# A nanobody against the helical face of Hpf

An arginine reaches out from a helix of Hpf, the ribosome hibernation promoting factor of Oleiagrimonas sp., offering both a positive charge and a long flank for other side chains to lie against. Around it are tyrosines, serines and acidic residues, the surface our nanobody faces. Every statement about binding here is a prediction, drawn from computed structures and not from measurement.

Target sequence: MQLNVTGHHIEVTESLRDYINSKFERLERHFDKVTSVNVILNVEKHDQKAEATLNLKGNKIFAEAINGDMYASIDALIDKLDRQICKHKEKITDHHRSEGGLKKQEQIEDQI

Starting nanobody: EVQLVESGGGLVQAGGSLRLSCVASGIDISDDFVAWYRQPPGNERDWVATIYEDSTYYADSVKGRFTVSRDNAKNTLYLQMNSLEPEDTATYYCWDWDNKIWGQGTLVTVSS

Modelled complex:
């Protein structure tokens, strides 16, 4: 996986870069089709914005998050990306397994 | 039976310390991303700290005051909280990212 991190109006410290790298490497272990990630960190006034574009095999996933703390924004970003990746995998799996009326199972409550 | 059980919460005065524990049962957390989150009263759950292998990561608001650690022999995650502030008041949750399992939470109240 190729990971690129760019900062706008923020220094990308070694600690911040290491955190981003570790989270995305672990995300890749859960979903092995990620080829590259471009992360952009931006600070305007009081908003700490983190956004990422993930290149999957033949697809792209985009997410962004804004918080008052950049690590919190990255964490929220990762959670959004993980959910999108999981739903992408579930759609492929459900497509193969929906031949027996299993769609009712997806309506079990999402409370997290 | 798979569960995470937090303990060690309580009432403490500002400037005080607490040590939280999270014991895992039915799963092995030693190779997982495991984390502490907290939910202040009336707010959403915020990331606090993560440990993965030998690396630790912290939210800016707790950096230098909190230390996350893990005892793999006891299958237990710890959070040492020092120099506590009223803003640290929250229910603290243990989270295993790999298995998608939350603990039940332990309440920490920091009085001024």

Residues are numbered sequentially along each chain, not by an antibody scheme. At the outset, the target's Arg26 meets the nanobody's Asp31, Asp32 and Phe33 from the first binding loop (CDR1), and Trp97 and Asp98 from the third (CDR3). CDR2 lies over the target's Asp18, Tyr19 and Ser22, while framework residues reach its Tyr71 and Asp75. All edits are to the nanobody, and each mutant is built from and compared with the best design so far, called the working design.

1. The first mutant has glycine in place of Asp32, a CDR1 residue that forms a salt bridge with the target's Arg26. The predicted effect is negative. No reliable binding arrangement emerges, so new contacts cannot be read. Glycine has no side chain to pair with the arginine, and the starting design may depend on that pairing.

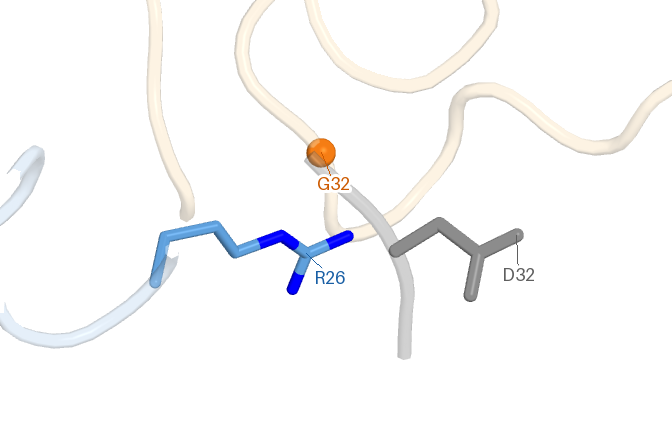
Glycine in place of Asp32 near the target's Arg26, with the old side chain in gray, the new residue in orange and the target's residues in blue. Dashes in these pictures mark polar contacts in a single prediction; some don't hold up in repeat predictions, and the text doesn't count them.

2. Next comes threonine in place of Asp32, the same partner of the target's Arg26. This mutant is expected to be a weaker binder, and its position on the target is uncertain. Threonine can make hydrogen bonds but carries no charge, which suggests that polarity alone does not replace the aspartate in this setting.

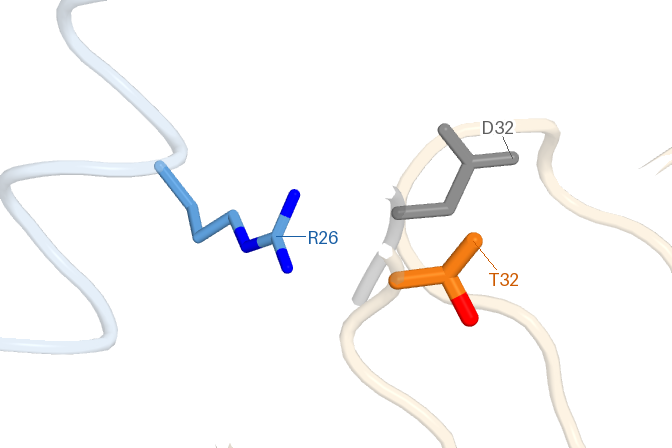
Threonine in place of Asp32, with the target's Arg26.

3. CDR2 receives asparagine in place of Tyr57, phenylalanine in place of Tyr58 and threonine in place of Ala59. Tyr57 rests against the target's Asp18 and Tyr19 and hydrogen-bonds to Ser22, while Tyr58 and Ala59 only graze its Tyr71 and Asp69, respectively. Together the edits have a negative predicted effect, with no dependable model of the complex. Losing the ring at 57 is a plausible cause, though the edits cannot be separated.

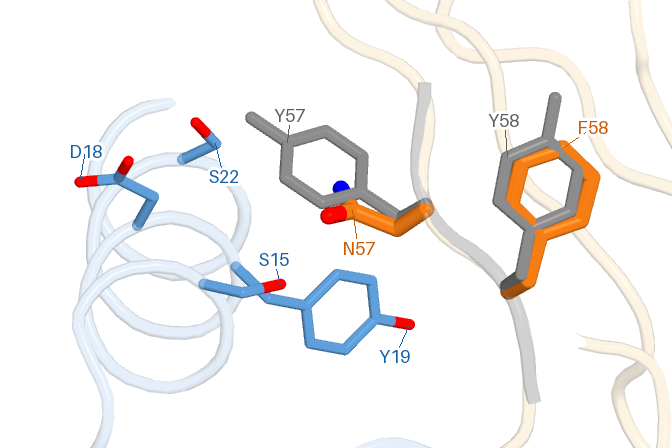
Asparagine in place of Tyr57 and phenylalanine in place of Tyr58, overlaid on the earlier design's pose, with the target's Ser15, Asp18, Tyr19 and Ser22.

4. Glutamate goes in place of Asp98, which gives CDR3 its own salt bridge to the target's Arg26. A weaker binder is expected, and the model cannot place it with confidence. The charge is unchanged and the side chain is just one carbon longer, so the position of the acidic group probably matters.

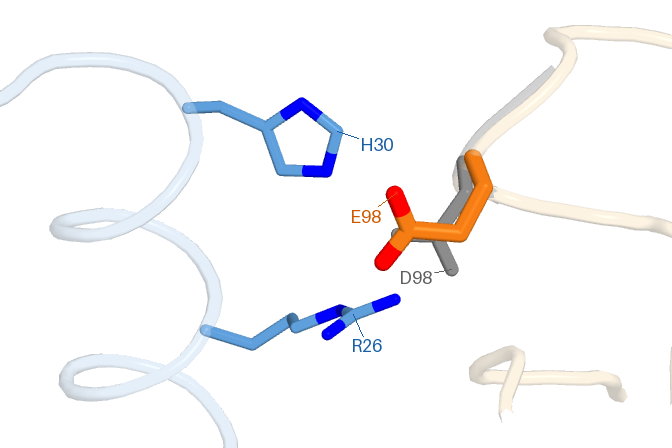
Glutamate in place of Asp98, overlaid on the earlier design's pose, with the target's Arg26 and His30.

5. This mutant puts glycine in place of Asp98, again at the CDR3 salt bridge to the target's Arg26. The predicted effect is negative, and no clear binding mode appears. Glycine removes the charge and may loosen the loop. Taken with the glutamate result, this points to a need for a short acidic side chain.

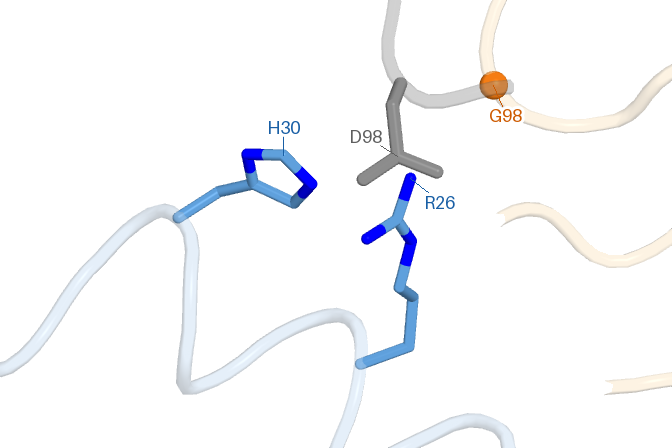
Glycine in place of Asp98, with the target's Arg26 and His30.

6. In CDR2, lysine goes in place of Glu53, which has no lasting contact with the target. The mutant is expected to be a stronger binder and becomes the working design. The lysine has no lasting contact either, so the contacts do not explain the gain. A better charge match with the target's acidic residues is one possibility.

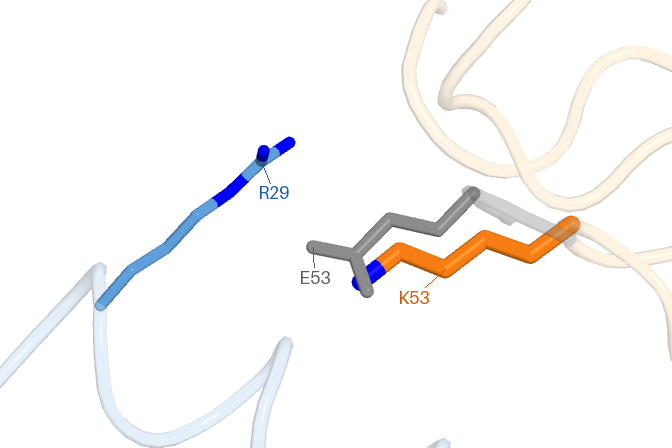
Lysine in place of Glu53, with the target's Arg29.

7. Three edits arrive together: glutamine in place of Asp31, isoleucine in place of Thr50 and tryptophan in place of Tyr57. Asp31 makes a backbone hydrogen bond to the target's Arg26, Thr50 leans on its Tyr19, and Tyr57 now hydrogen-bonds to Asp18 while touching Tyr19. The predicted effect is positive, and all three are carried forward. Gln31 keeps the backbone bond and Ile50 stays against Tyr19. Trp57 spreads over the target's Ser15, Asp18, Tyr19 and Tyr71 and hydrogen-bonds to the backbone of Ser15. Elsewhere, the nanobody's Phe33 reaches Tyr19, its Trp47 and Ser55 gain hydrogen bonds to Asp69 and Asp18, respectively, and its Tyr37 loses one to Asp75. Fuller nonpolar coverage around Tyr19 may be the reason, but no single edit can take the credit.

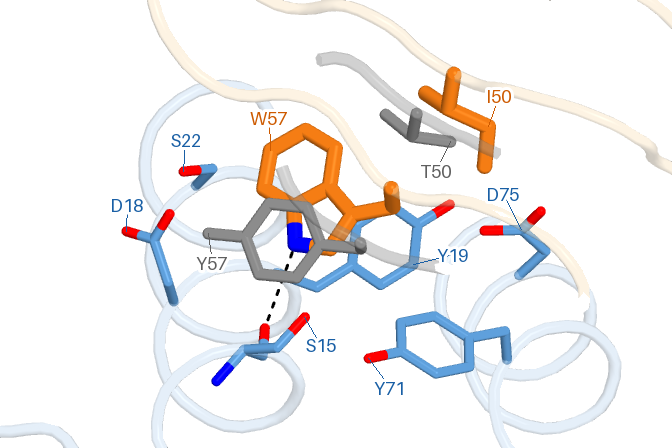
Tryptophan in place of Tyr57 and isoleucine in place of Thr50, with the target's Ser15, Asp18, Tyr19, Ser22, Tyr71 and Asp75.

8. This mutant carries arginine in place of Phe33, histidine in place of Trp57 and phenylalanine in place of Trp97. Phe33 lies across the target's Tyr19, Ser22, Lys23 and Arg26, and Trp57 covers the patch from Ser15 to Tyr71. Trp97 touches the target's Arg26 and Ile78 and hydrogen-bonds to Asp79. A much weaker binder is expected, with no trustworthy placement. A positive charge beside the target's Lys23 and Arg26, a smaller ring at 57 and the loss of a hydrogen-bond donor at 97 could each contribute.

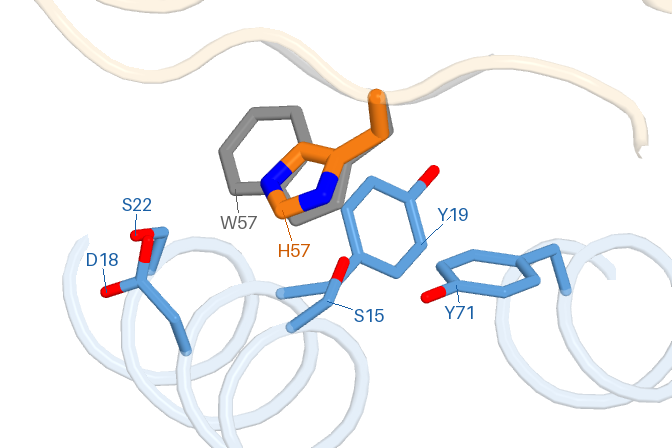
Histidine in place of Trp57, overlaid on the earlier design's pose, with the target's Ser15, Asp18, Tyr19, Ser22 and Tyr71.

9. Threonine goes in place of Asp54, a CDR2 residue with no consistent target contact. The predicted effect is neutral, and the working design stays as it is. Thr54 also stays clear of the target, which probably explains the tolerance. The nanobody's Lys53 gains a salt bridge to the target's Glu25, and Asp98 settles against Arg26, without an evident benefit.

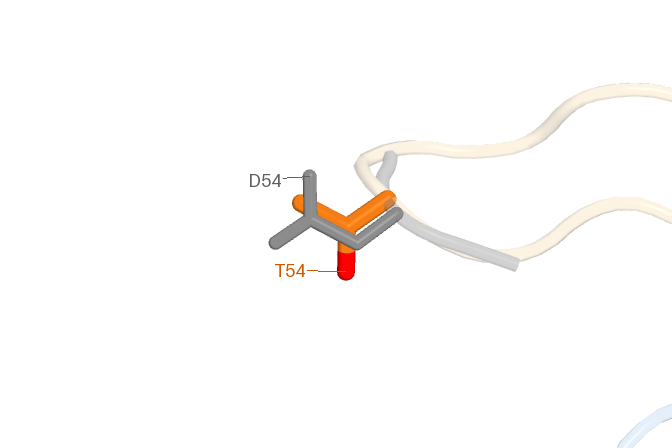
Threonine in place of Asp54, with no target residue close enough to be drawn.

10. CDR1 takes lysine in place of Asp32 and aspartate in place of Phe33. The former pairs with the target's Arg26, and the latter covers its helix from Tyr19 to Arg26. The predicted effect is strongly negative, and the complex has no convincing arrangement. Lys32 would face a like charge, and Asp33 would put a small charged group where a broad nonpolar ring sat. Either could be responsible.

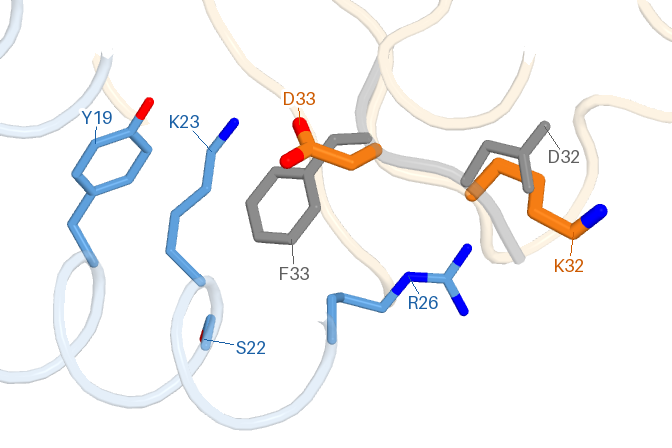
Aspartate in place of Phe33 and lysine in place of Asp32, overlaid on the earlier design's pose, with the target's Tyr19, Ser22, Lys23 and Arg26.

11. Here tyrosine goes in place of Trp57, and arginine in place of Lys100. Trp57 bonds to the backbone of the target's Ser15 and covers its neighbors, while Lys100 in CDR3 forms a salt bridge with the target's Asp79. The mutant is expected to be a far weaker binder, and its docking is uncertain. Both edits look conservative, and earlier designs accommodated Tyr57. The smaller ring may no longer suit its surroundings, or the bulkier arginine may fit poorly at Asp79.

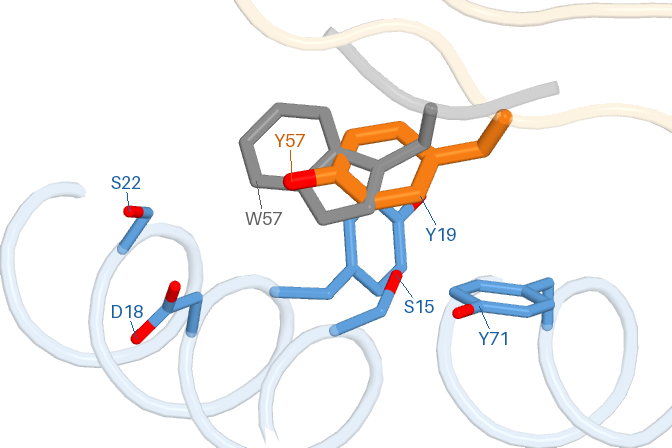
Tyrosine in place of Trp57, with the target's Ser15, Asp18, Tyr19, Ser22 and Tyr71.

12. The sole edit is proline in place of Phe33, whose ring meets the target's Tyr19, Ser22, Lys23 and Arg26. Its predicted effect is strongly negative, leaving no reliable picture of the contacts. Proline cannot cover the same area, and it also restricts the backbone, so both lost packing and a distorted CDR1 are plausible.

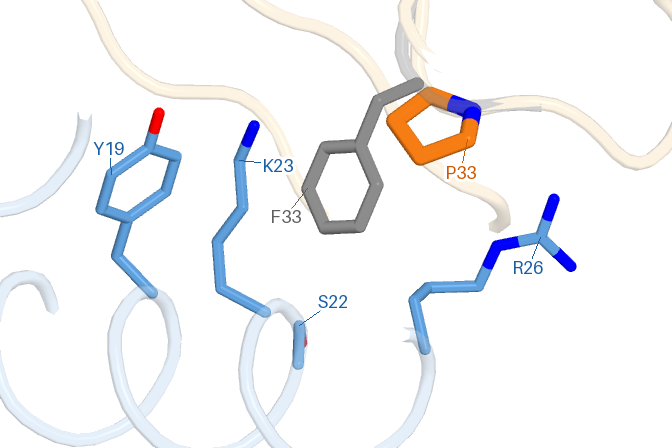
Proline in place of Phe33, overlaid on the earlier design's pose, with the target's Tyr19, Ser22, Lys23 and Arg26.

13. Methionine in place of Phe33 comes with phenylalanine in place of Tyr52, in CDR2. Both original rings press against the target's Ser22 and Arg26, and Phe33 also reaches Tyr19 and Lys23. This is expected to be a much weaker binder, with no well-defined position. Both replacements are nonpolar, so that property alone seems insufficient. The flat ring at 33, the hydroxyl at 52, or both may be needed.

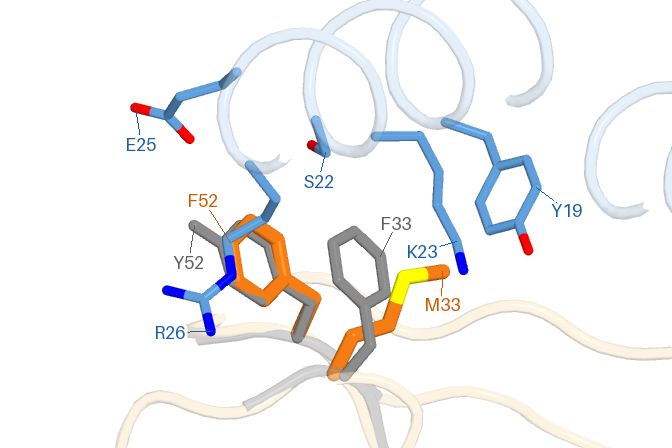
Methionine in place of Phe33 and phenylalanine in place of Tyr52, overlaid on the earlier design's pose, with the target's Tyr19, Ser22, Lys23, Glu25 and Arg26.

14. This mutant has leucine in place of Phe33, leucine in place of Ile50 and tryptophan in place of Tyr52. Between them, the old residues cover the target's Tyr19, Ser22, Lys23 and Arg26. The combined predicted effect is strongly negative, and the model settles on no credible complex. The cluster stays hydrophobic but changes shape, which may spoil its fit to the helix.

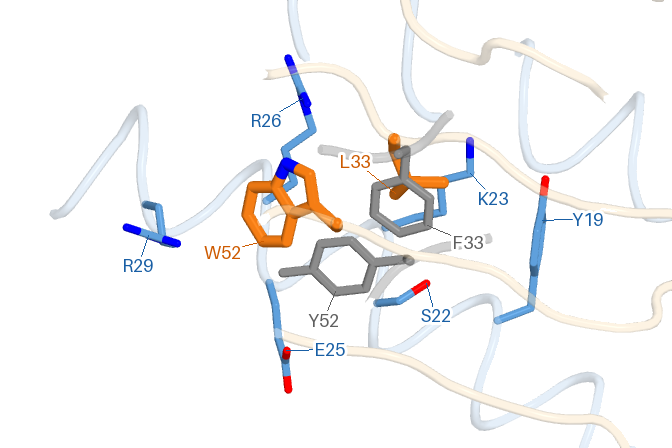
Tryptophan in place of Tyr52 and leucine in place of Phe33, with the target's Tyr19, Ser22, Lys23, Glu25, Arg26 and Arg29.

15. Histidine goes in place of Ile50, the CDR2 residue that sits against the target's Tyr19. A far weaker binder is expected. His50 still touches Tyr19 and even hydrogen-bonds to it, but the nanobody's Trp47 and Ser55 lose their hydrogen bonds to the target's Asp69 and Asp18. The ring may shift the interface in a spot that accommodates the more compact threonine and isoleucine. An added hydrogen bond need not be a net gain.

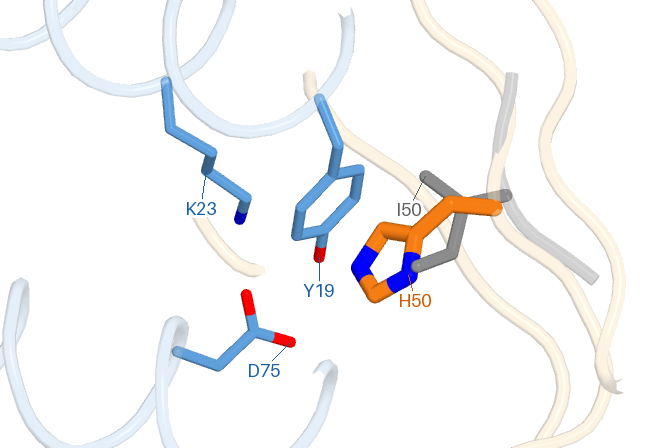
Histidine in place of Ile50, with the target's Tyr19, Lys23 and Asp75.

16. In CDR3, tyrosine goes in place of Trp97, which touches the target's Arg26 and Ile78 and hydrogen-bonds to Asp79. The predicted effect is positive, making this the working design. Tyr97 trades those contacts for the target's Asp75, lying against it and forming a hydrogen bond. The nanobody's Trp57 now reaches Ser22, and Lys53 pairs with Glu25. That salt bridge brought no evident gain in mutant 9, so the fit between the tyrosine hydroxyl and Asp75 is the likelier explanation.

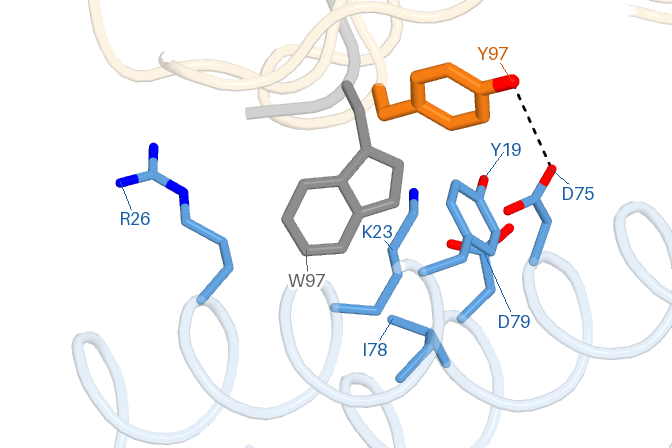
Tyrosine in place of Trp97, with the target's Tyr19, Lys23, Arg26, Asp75, Ile78 and Asp79.

17. Glycine in place of Asp32 is paired with lysine in place of Ser55. Asp32 still forms its salt bridge with the target's Arg26, while Ser55 in CDR2 has no steady contact at this stage. The mutant is expected to be a stronger binder, and both edits are kept. Gly32 only brushes Arg26, and Lys55 makes slight contact with the target's Asp18 and Ser22, so the contacts explain little. Since the same glycine was unfavorable in mutant 1, either the lysine compensates or the intervening edits have made the salt bridge dispensable.

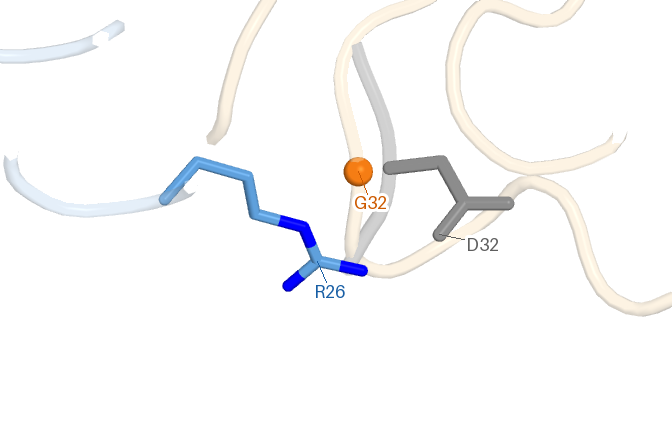
Glycine in place of Asp32, with the target's Arg26.

Mutant 17 is the best design overall. It is expected to be a far stronger binder than the starting nanobody, and its interface is modeled with confidence. It carries Gln31, Gly32, Ile50, Lys53, Lys55, Trp57 and Tyr97.

Final nanobody: EVQLVESGGGLVQAGGSLRLSCVASGIDISQGFVAWYRQPPGNERDWVAIIYKDKTWYADSVKGRFTVSRDNAKNTLYLQMNSLEPEDTATYYCWDYDNKIWGQGTLVTVSS

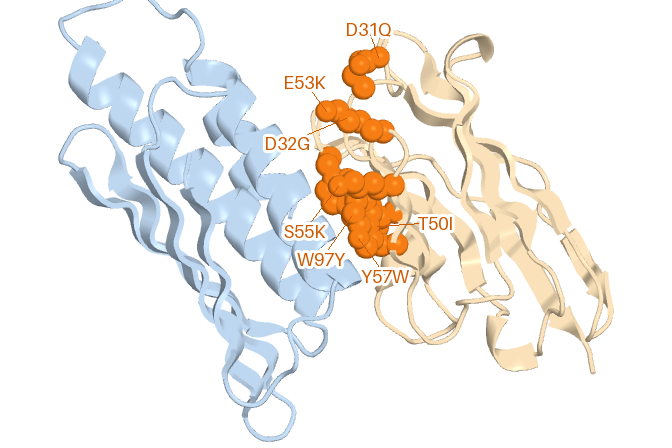
The whole final complex, with the target in pale blue, the nanobody in pale orange and the side chains that differ from the start as orange spheres.

The predictions favor a closely fitted, largely aromatic surface over the target's helix from Ser15 to Arg26. The nanobody's Phe33 spans the middle of it, Tyr52 covers Ser22 and Arg26 and hydrogen-bonds to Glu25, and a compact Ile50 meets Tyr19. Trp57 bridges across to the target's Tyr71, which the framework's Trp47 also touches. Every mutant that replaces Phe33 fares much worse in the models, although only proline is tested alone.

Around this core, the predictions favor well-placed polar partners. The target's Arg26 takes a short acid, Asp98, and a backbone hydrogen bond from position 31. The target's Asp75 suits Tyr97, its Asp79 pairs with Lys100, and its Glu25 pairs with Lys53, despite the like charge of Arg29 nearby. Position 54 tolerates threonine, and the value of an acid at 32 depends on the rest of the design.

The changes to avoid, by these predictions, are lengthening or removing the side chain of Asp98, putting histidine at 50, and giving up the ring at 33. Smaller residues at 57 and other rings at 52 also call for caution, though they are tested only alongside other edits.